# Side-chain replacements in a nanobody designed against a GNAT acetyltransferase

The target was an acetyltransferase (GNAT) family protein from Rhodobacterales.

Target sequence: MAVLTSMTEAIIRHLTVNDGENALRLYTELTFGPPANDLSAFARVINHPGTSVLGAFAQDTLVAMVTLHLLPNVTMDARPYALIENVVTTASHRRQGIGRRLLDAAAERAWAANCYKIMLLTGAKRGVEDFYCAAGFSSEDKTAMVLRRP

Starting nanobody, numbered sequentially along the chain: QVQLQESGGGLVQAGGSLRLSCAASGRTDETFATGWYRQAPGKEREFVATIALGGKTNYADSVKGRFTISRDNAKNTVYLQMNSLKPEDTAVYYCAATTIYITPREARNPGAMNYWGQGTQVTVSS

In silico complex, binder last:
Amino acid sequence: MAVLTSMTEAIIRHLTVNDGENALRLYTELTFGPPANDLSAFARVINHPGTSVLGAFAQDTLVAMVTLHLLPNVTMDARPYALIENVVTTASHRRQGIGRRLLDAAAERAWAANCYKIMLLTGAKRGVEDFYCAAGFSSEDKTAMVLRRP
Amino acid sequence: QVQLQESGGGLVQAGGSLRLSCAASGRTDETFATGWYRQAPGKEREFVATIALGGKTNYADSVKGRFTISRDNAKNTVYLQMNSLKPEDTAVYYCAATTIYITPREARNPGAMNYWGQGTQVTVSS
Repeated sequence: MAVLTSMTEAIIRHLTVNDGENALRLYTELTFGPPANDLSAFARVINHPGTSVLGAFAQDTLVAMVTLHLLPNVTMDARPYALIENVVTTASHRRQGIGRRLLDAAAERAWAANCYKIMLLTGAKRGVEDFYCAAGFSSEDKTAMVLRRP
Repeated sequence: QVQLQESGGGLVQAGGSLRLSCAASGRTDETFATGWYRQAPGKEREFVATIALGGKTNYADSVKGRFTISRDNAKNTVYLQMNSLKPEDTAVYYCAATTIYITPREARNPGAMNYWGQGTQVTVSS
């Protein structure tokens, strides 16, 4: 571990239930609503079959995370597909390539599981879309449809 | 919480071949890379080969072209096929795995790995 900590890059690994308090703190940067404060909700995510959360740590501090859902499928020769959610990097560590490395790690897990695609929805702001396009995502062949609870 | 068990070591004459196996058990769904490292008497443990979760392989210059790392996901087993063996390949070979997402360059340092097997001896006689 000493050689990895002498590098300037964040360490990326799967989160466990023991990371819950740090994850809840970081989830608050995704919304301006009530802060996430339910450790049992995080545990349910971590323990959901096919779901994992990858986190990036700068000197033992969780500074970014991404949720990966691997979903079973019948079509496409029964190859699964993946959904990415809750991509967040703390403000102090943005624009350092950490988010991209998280997406690369998530994609590696999805491809290793034989997923035929990875999907996500993102905000319409141009800078956000460019980030995902640089990571290899395309916005051209599907229309996103959202039904929100009133 | 990954356990690694090596097998396949032994005594072989120079020019010969051996295949090492590394069976993994436990929480293997969190690993990002598995590899082989070796330690000759009086030397530091050195990188031999790795295979990443996505299948990319990486080799030390001293073994490139002679050794091949591969993986059987159904068996949770990683193999090292060692051909054209030389006396200089004599060492204890260790299987190692990491739950940290690492680059091929980082994997060259044994410190990148956080789970280790007990090692298997490979002896190449002249």

All structures and binding effects described here were predicted by computation rather than measured.

## 1. F32Y and E106D

With F32Y and E106D, the modelled complex seemed far more loosely bound than that of the parent, here the starting nanobody. In CDR1, Phe32 had rested against target His14, Leu54 and Ala105. Tyr32 gained a hydrogen bond to the target's Ala105 backbone but left its Leu54, suggesting that a hydroxyl suited this partly nonpolar patch poorly. In CDR3, shortening Glu106 to aspartate removed its contacts with target Leu4 and Met7, so either replacement could have been responsible.

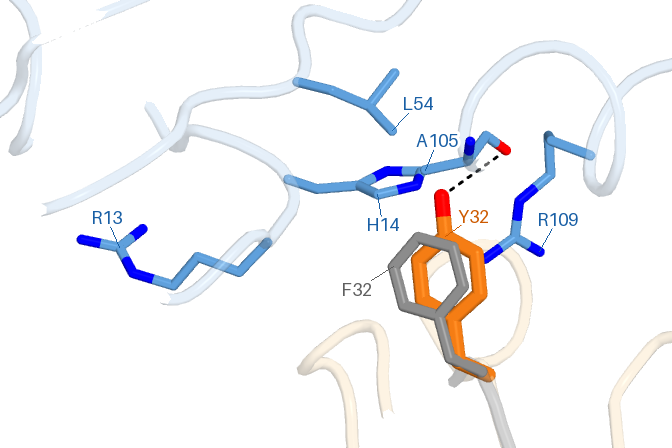
F32Y, with the old side chain in gray, the new in orange, and target Arg13, His14, Leu54, Ala105 and Arg109 in blue. These views use one predicted model apiece and draw its polar contacts as dashes; a bond that most other predictions lack is treated as absent in the text.

## 2. G54A and K56R

For G54A and K56R, predicted binding went up. In CDR2, Ala54 kept the backbone hydrogen bond that glycine had made to target Glu108 and added packing against target Glu108, Trp111 and Ala112. Neither lysine nor arginine at binder position 56 made a lasting contact. The new methyl group was therefore the likelier cause, although it was not tested alone. This variant became the parent.

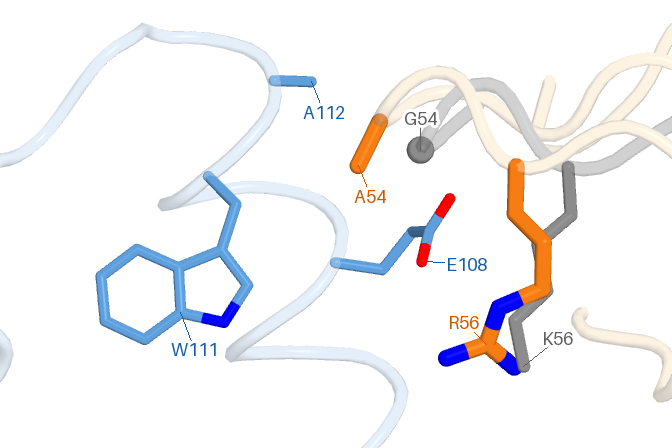
G54A and K56R, shown with target Glu108, Trp111 and Ala112.

## 3. D29G, F32Y and I100L

Placed in the parent, D29G, F32Y and I100L appeared unfavorable to computed binding. Binder Gly29 preserved the backbone hydrogen bond to target Arg109, and Leu100 met target Ile11 as isoleucine had. Binder Tyr32 again bonded to the backbone of target Ala105, this time leaving both His14 and Leu54 of the target. The recurrence suggested that the hydrogen bond did not repay the lost packing.

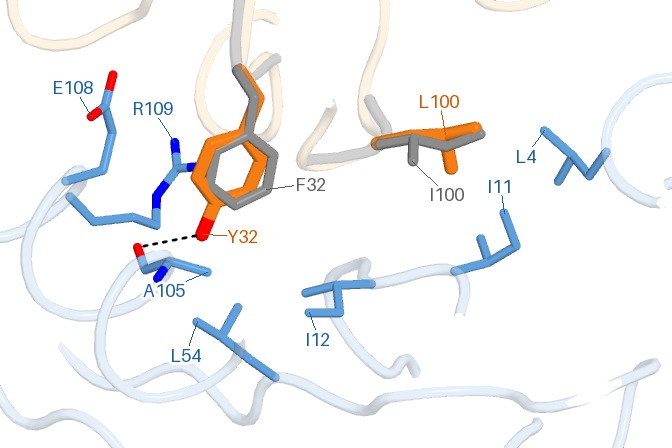
F32Y and I100L among target Ile11, Leu54, Ala105, Glu108 and Arg109.

## 4. I100Y and A112I

The I100Y and A112I variant matched the parent in predicted binding. In CDR3, Tyr100 retained the contact with target Ile11 and extended to target Arg13, while binder position 112 made no stable contact before or after. The wider reach brought no evident benefit, and the parent was kept.

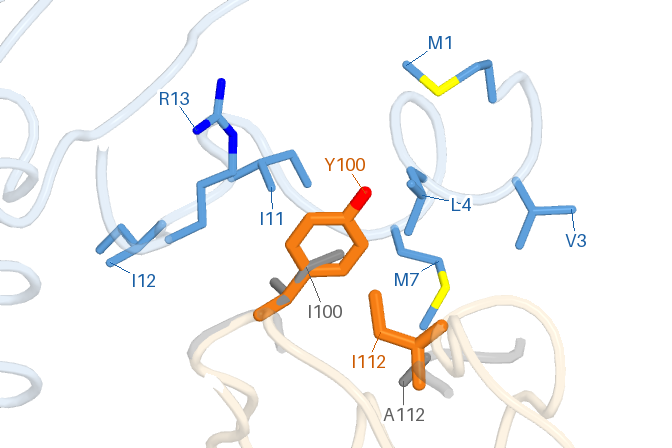
I100Y and A112I, shown with target Val3, Leu4, Ile11 and Arg13.

## 5. F32T, Y101L and G111I

With F32T, Y101L and G111I, the complex was predicted to be much more loosely bound. In the parent, Tyr101 of CDR3 had paired backbone to backbone with target Ile12 and lain against Asp104, Ala105 and Glu108 on a target helix. The variant could not be placed reliably, so its contacts were unknown. Loss of the aromatic rings was a plausible cause, since binder Gly111 had held no steady contact.

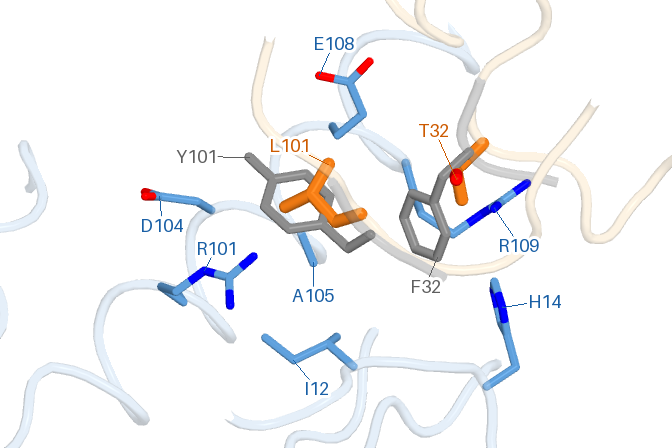
Y101L and F32T laid onto the parent's pose, near target Ile12, His14, Asp104, Ala105 and Glu108.

## 6. L53D and Y101R

For L53D and Y101R, computed binding fell sharply, and no dependable binding geometry emerged. Leu53 of CDR2 had covered target Glu108, Arg109 and Ala112. Both replacements put charges where uncharged side chains had packed against the helix. Charged groups are costly to withdraw from water, which may have outweighed any attraction to nearby opposite charges.

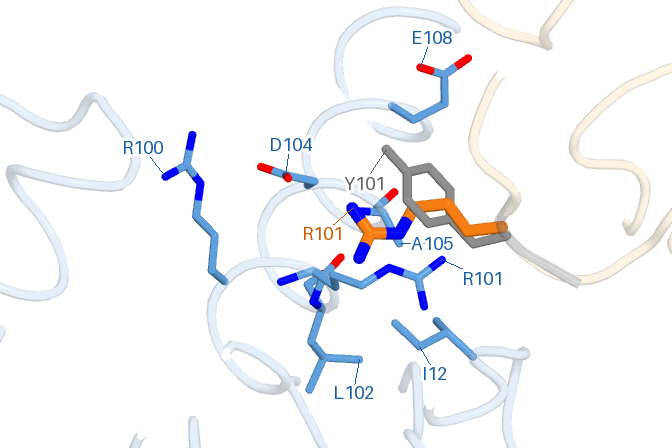
Y101R superimposed on the parent's pose, with target Ile12, Arg101, Asp104, Ala105 and Glu108.

## 7. D29K, A52S, L53Q and N109I

Introduced together, D29K, A52S, L53Q and N109I seemed unfavorable to modelled binding. Binder Lys29 and Gln53 kept their backbone hydrogen bonds, but Gln53 gave up leucine's packing on the helix. Target Glu108 gained a hydrogen bond from binder Ser52 and a salt bridge from binder Arg56, and binder Ile109 settled against target Val3. These additions apparently failed to offset the losses, which included a salt bridge between binder Glu106 and target Arg101.

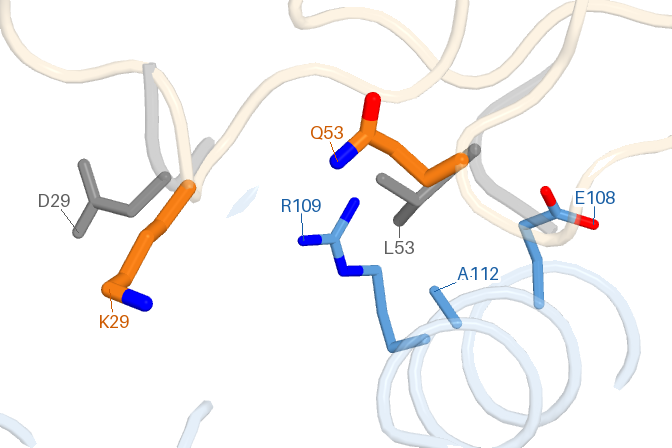
L53Q and D29K beside target Glu108, Arg109 and Ala112.

## 8. E30N, A52L, T57I and I100Y

The variant carrying E30N, A52L, T57I and I100Y showed a predicted gain in binding over the parent. On the binder, Asn30 lay against target His14 as glutamate had, position 52 still only grazed target Glu108, and position 57 remained unengaged. Binder Tyr100 added target Arg13, and Phe32 now reached target Glu108. Because I100Y had brought no gain in variant 4, the contacts did not single out a cause. All four replacements were carried forward.

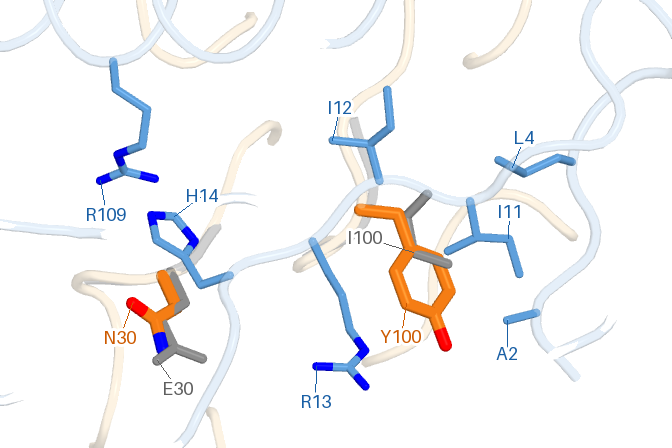
I100Y and E30N, shown with target Ile11, Arg13, His14 and Arg109.

## 9. F32M and Y101Q

With F32M and Y101Q, the computed complex seemed far less tightly bound, and the nanobody's position became uncertain. The parent's rings had together covered target strand residues Ile12 and His14 and the helix around target Ala105. Methionine and glutamine are flexible and probably could not reproduce those broad, rigid surfaces.

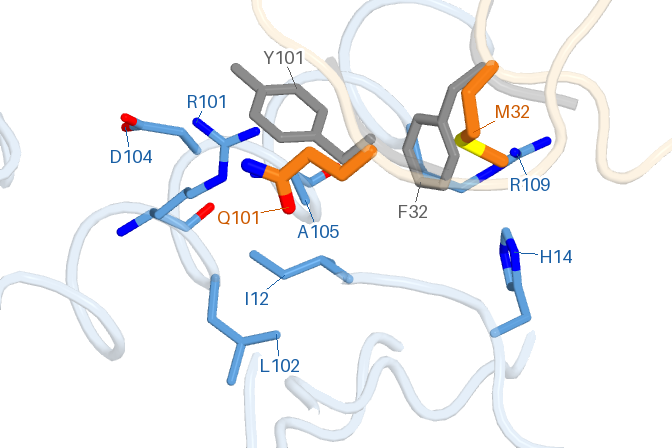
Y101Q and F32M overlaid on the parent's pose, with target Ile12, His14, Asp104, Ala105 and Arg109.

## 10. L53V, Y101S and R105L

For L53V, Y101S and R105L, expected binding dropped steeply, with no trustworthy model of the complex. Binder Arg105 had made no persistent contact, whereas binder Leu53 and Tyr101 had both leaned on the target helix. Shortening those side chains presumably removed too much packing surface.

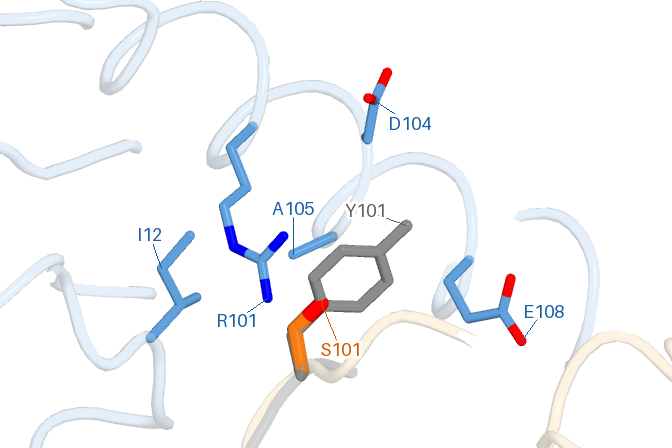
Y101S laid onto the parent's pose, near target Ile12, Arg101, Asp104, Ala105 and Glu108.

## 11. I102V and A112F

In the parent, I102V and A112F appeared inconsequential for predicted binding. Binder Val102 brushed target Arg101 just as isoleucine had, and Phe112 found a new contact with target Val3. That residue lies in a loop near the N terminus, where added packing may have been worth little. The variant was not retained.

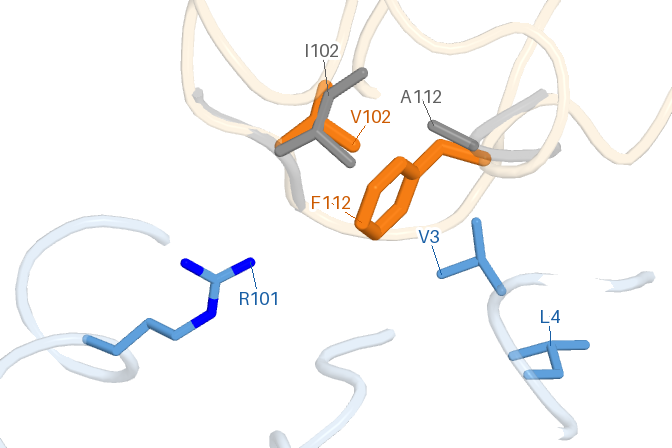
A112F and I102V, shown with target Val3, Leu4 and Arg101.

## 12. D29Q, F32L and R105L

The D29Q, F32L and R105L variant showed a large loss of computed binding relative to the parent. Binder Leu32 kept only target His14 among the ring's former partners, Gln29 lost the backbone bond to target Arg109, and binder position 105 still made no regular contact. The nanobody shifted, bringing its Tyr101 against target His14 and Leu54. This suggested that Phe32 helped to set the binding orientation, although its effect was not isolated.

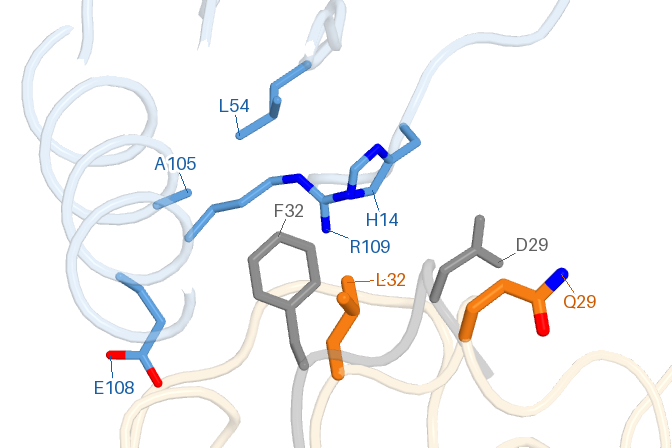
F32L and D29Q beside target His14, Leu54, Ala105, Glu108 and Arg109.

## 13. N30S, T98S and G111A

With N30S, T98S and G111A, the modelled complex seemed about as tightly bound as before. On the binder, Ser30 loosened the contact with target His14, Ser98 remained unengaged, and Ala111 just reached target Ala2. Binder Leu52 now packed against target Glu108, and Arg56 formed a salt bridge with it, perhaps in compensation. The parent was kept.

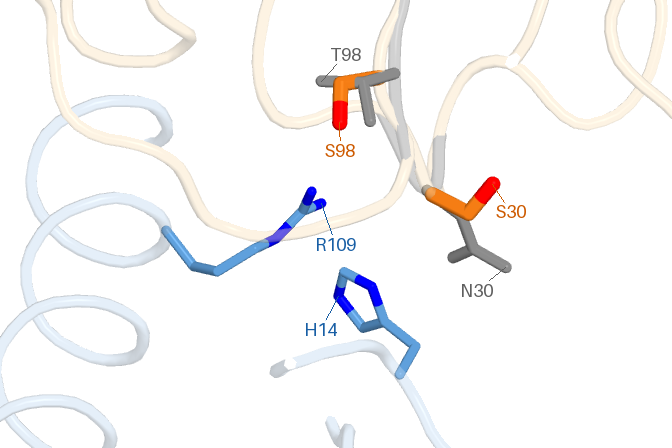
N30S and T98S, shown with target His14 and Arg109.

## 14. I102V, P104L and G111A

For I102V, P104L and G111A, all in CDR3, predicted binding rose. Val102 exchanged a glancing contact with target Arg101 for packing against target Leu4, Ala111 skimmed target Ala2, and Leu104, like proline, had no consistent partner. I102V and G111A had each appeared in a neutral variant, so removing proline's backbone constraint may have let the loop settle differently, or the replacements may have acted jointly. This variant became the parent.

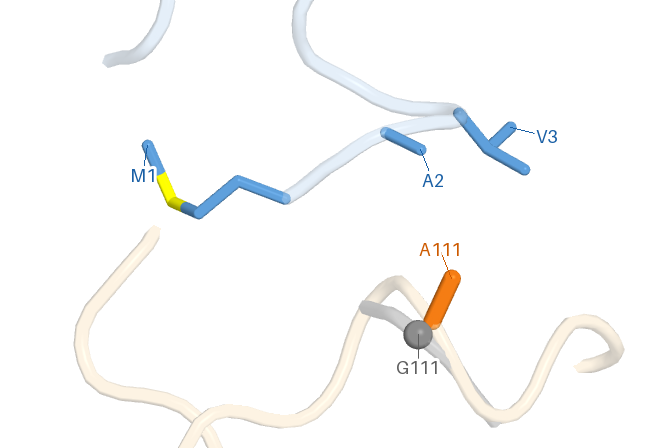
G111A beside target Met1, Ala2 and Val3.

## 15. Y101V and N109Y

Placed in the parent, Y101V and N109Y seemed unfavorable to computed binding. Binder Val101 kept its backbone pairing and packing with target Ile12 but lost tyrosine's contacts with the helix. The backbone bonds from binder Leu53 and Ala54 to target Glu108 also disappeared, although Tyr109 extended from target Val3 to Met7. The ring at binder position 101 thus appeared to support neighboring contacts as well as its own.

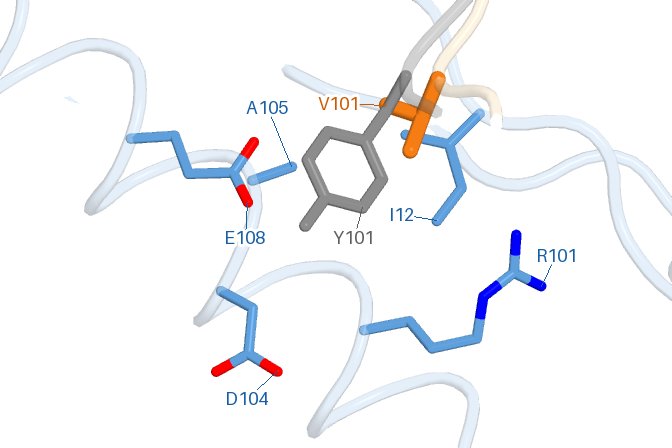
Y101V among target Ile12, Arg101, Asp104, Ala105 and Glu108.

## 16. L52V, L53N, Y101R and N109S

The variant with L52V, L53N, Y101R and N109S fell far below the parent in predicted binding and could not be positioned with confidence. As in variant 6, binder Leu53 and Tyr101 had both given way to more polar residues. Loss of their helix packing was the simplest explanation, though binder Asn109 had also contacted target Val3.

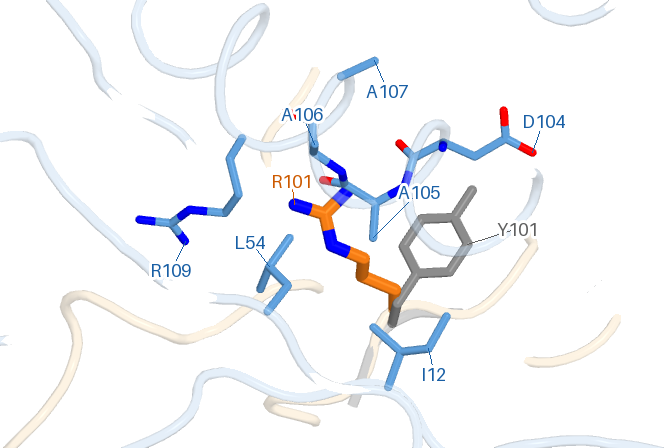
Y101R superimposed on the parent's pose, with target Ile12, Leu54, Asp104, Ala105 and Arg109.

## 17. F32W, A54P and Y100M

With F32W, A54P and Y100M, the complex was expected to be much more loosely bound. Binder Trp32 kept most of phenylalanine's partners, while Met100 held target Ile11 but lost target Met1 and Arg13. Binder Pro54 preserved alanine's packing, yet neither it nor Leu53 retained a backbone bond to target Glu108. Proline has no amide hydrogen to donate, which made it a likely, though unproven, contributor.

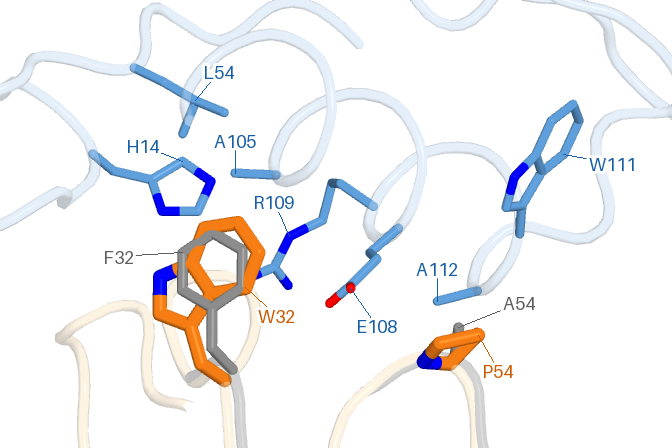
F32W and A54P, shown with target His14, Leu54, Glu108, Trp111 and Ala112.

## The final design and what the predictions favored

Variant 14 was the best overall, with far better predicted binding than the starting nanobody. It carried E30N, A52L, G54A, K56R, T57I, I100Y, I102V, P104L and G111A.

Final sequence: QVQLQESGGGLVQAGGSLRLSCAASGRTDNTFATGWYRQAPGKEREFVATILLAGRINYADSVKGRFTISRDNAKNTVYLQMNSLKPEDTAVYYCAATTYYVTLREARNPAAMNYWGQGTQVTVSS

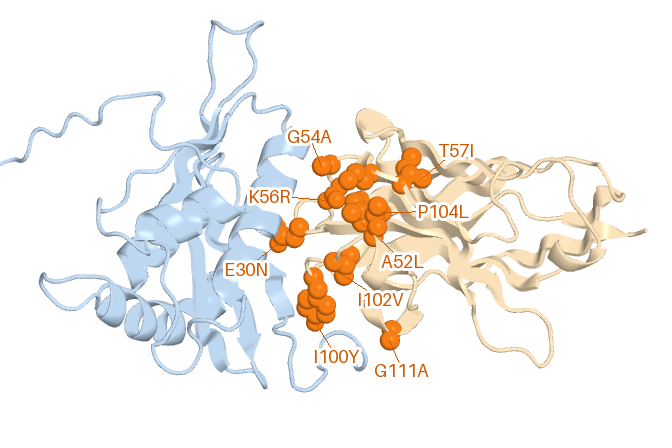
The whole final complex, with the target in pale blue, the binder in pale orange and side chains differing from the start as orange spheres.

Because replacements always came in groups, the preferences at single positions remained inferences. The predictions favored an aromatic core of binder Phe32 and Tyr101, spanning target strand residues Ile12, His14 and Leu54 and the helix from target Arg101 to Arg109. Farther along that helix, they favored a nonpolar leucine at binder position 53 and a small alanine at 54, with both backbones free to hydrogen-bond to target Glu108. At the margin, binder Tyr100 and Val102 were compatible with target Ile11, Arg13 and Leu4, while Glu106 offered a salt bridge to target Arg101. Binder positions 30 and 112 tolerated varied side chains.

The predictions disfavored variants with tyrosine or a nonaromatic residue at binder position 32, a shorter or polar residue at 53, proline at 54, or any tested substitute for Tyr101. New hydrogen bonds and peripheral contacts did not rescue predicted binding once this central packing was lost.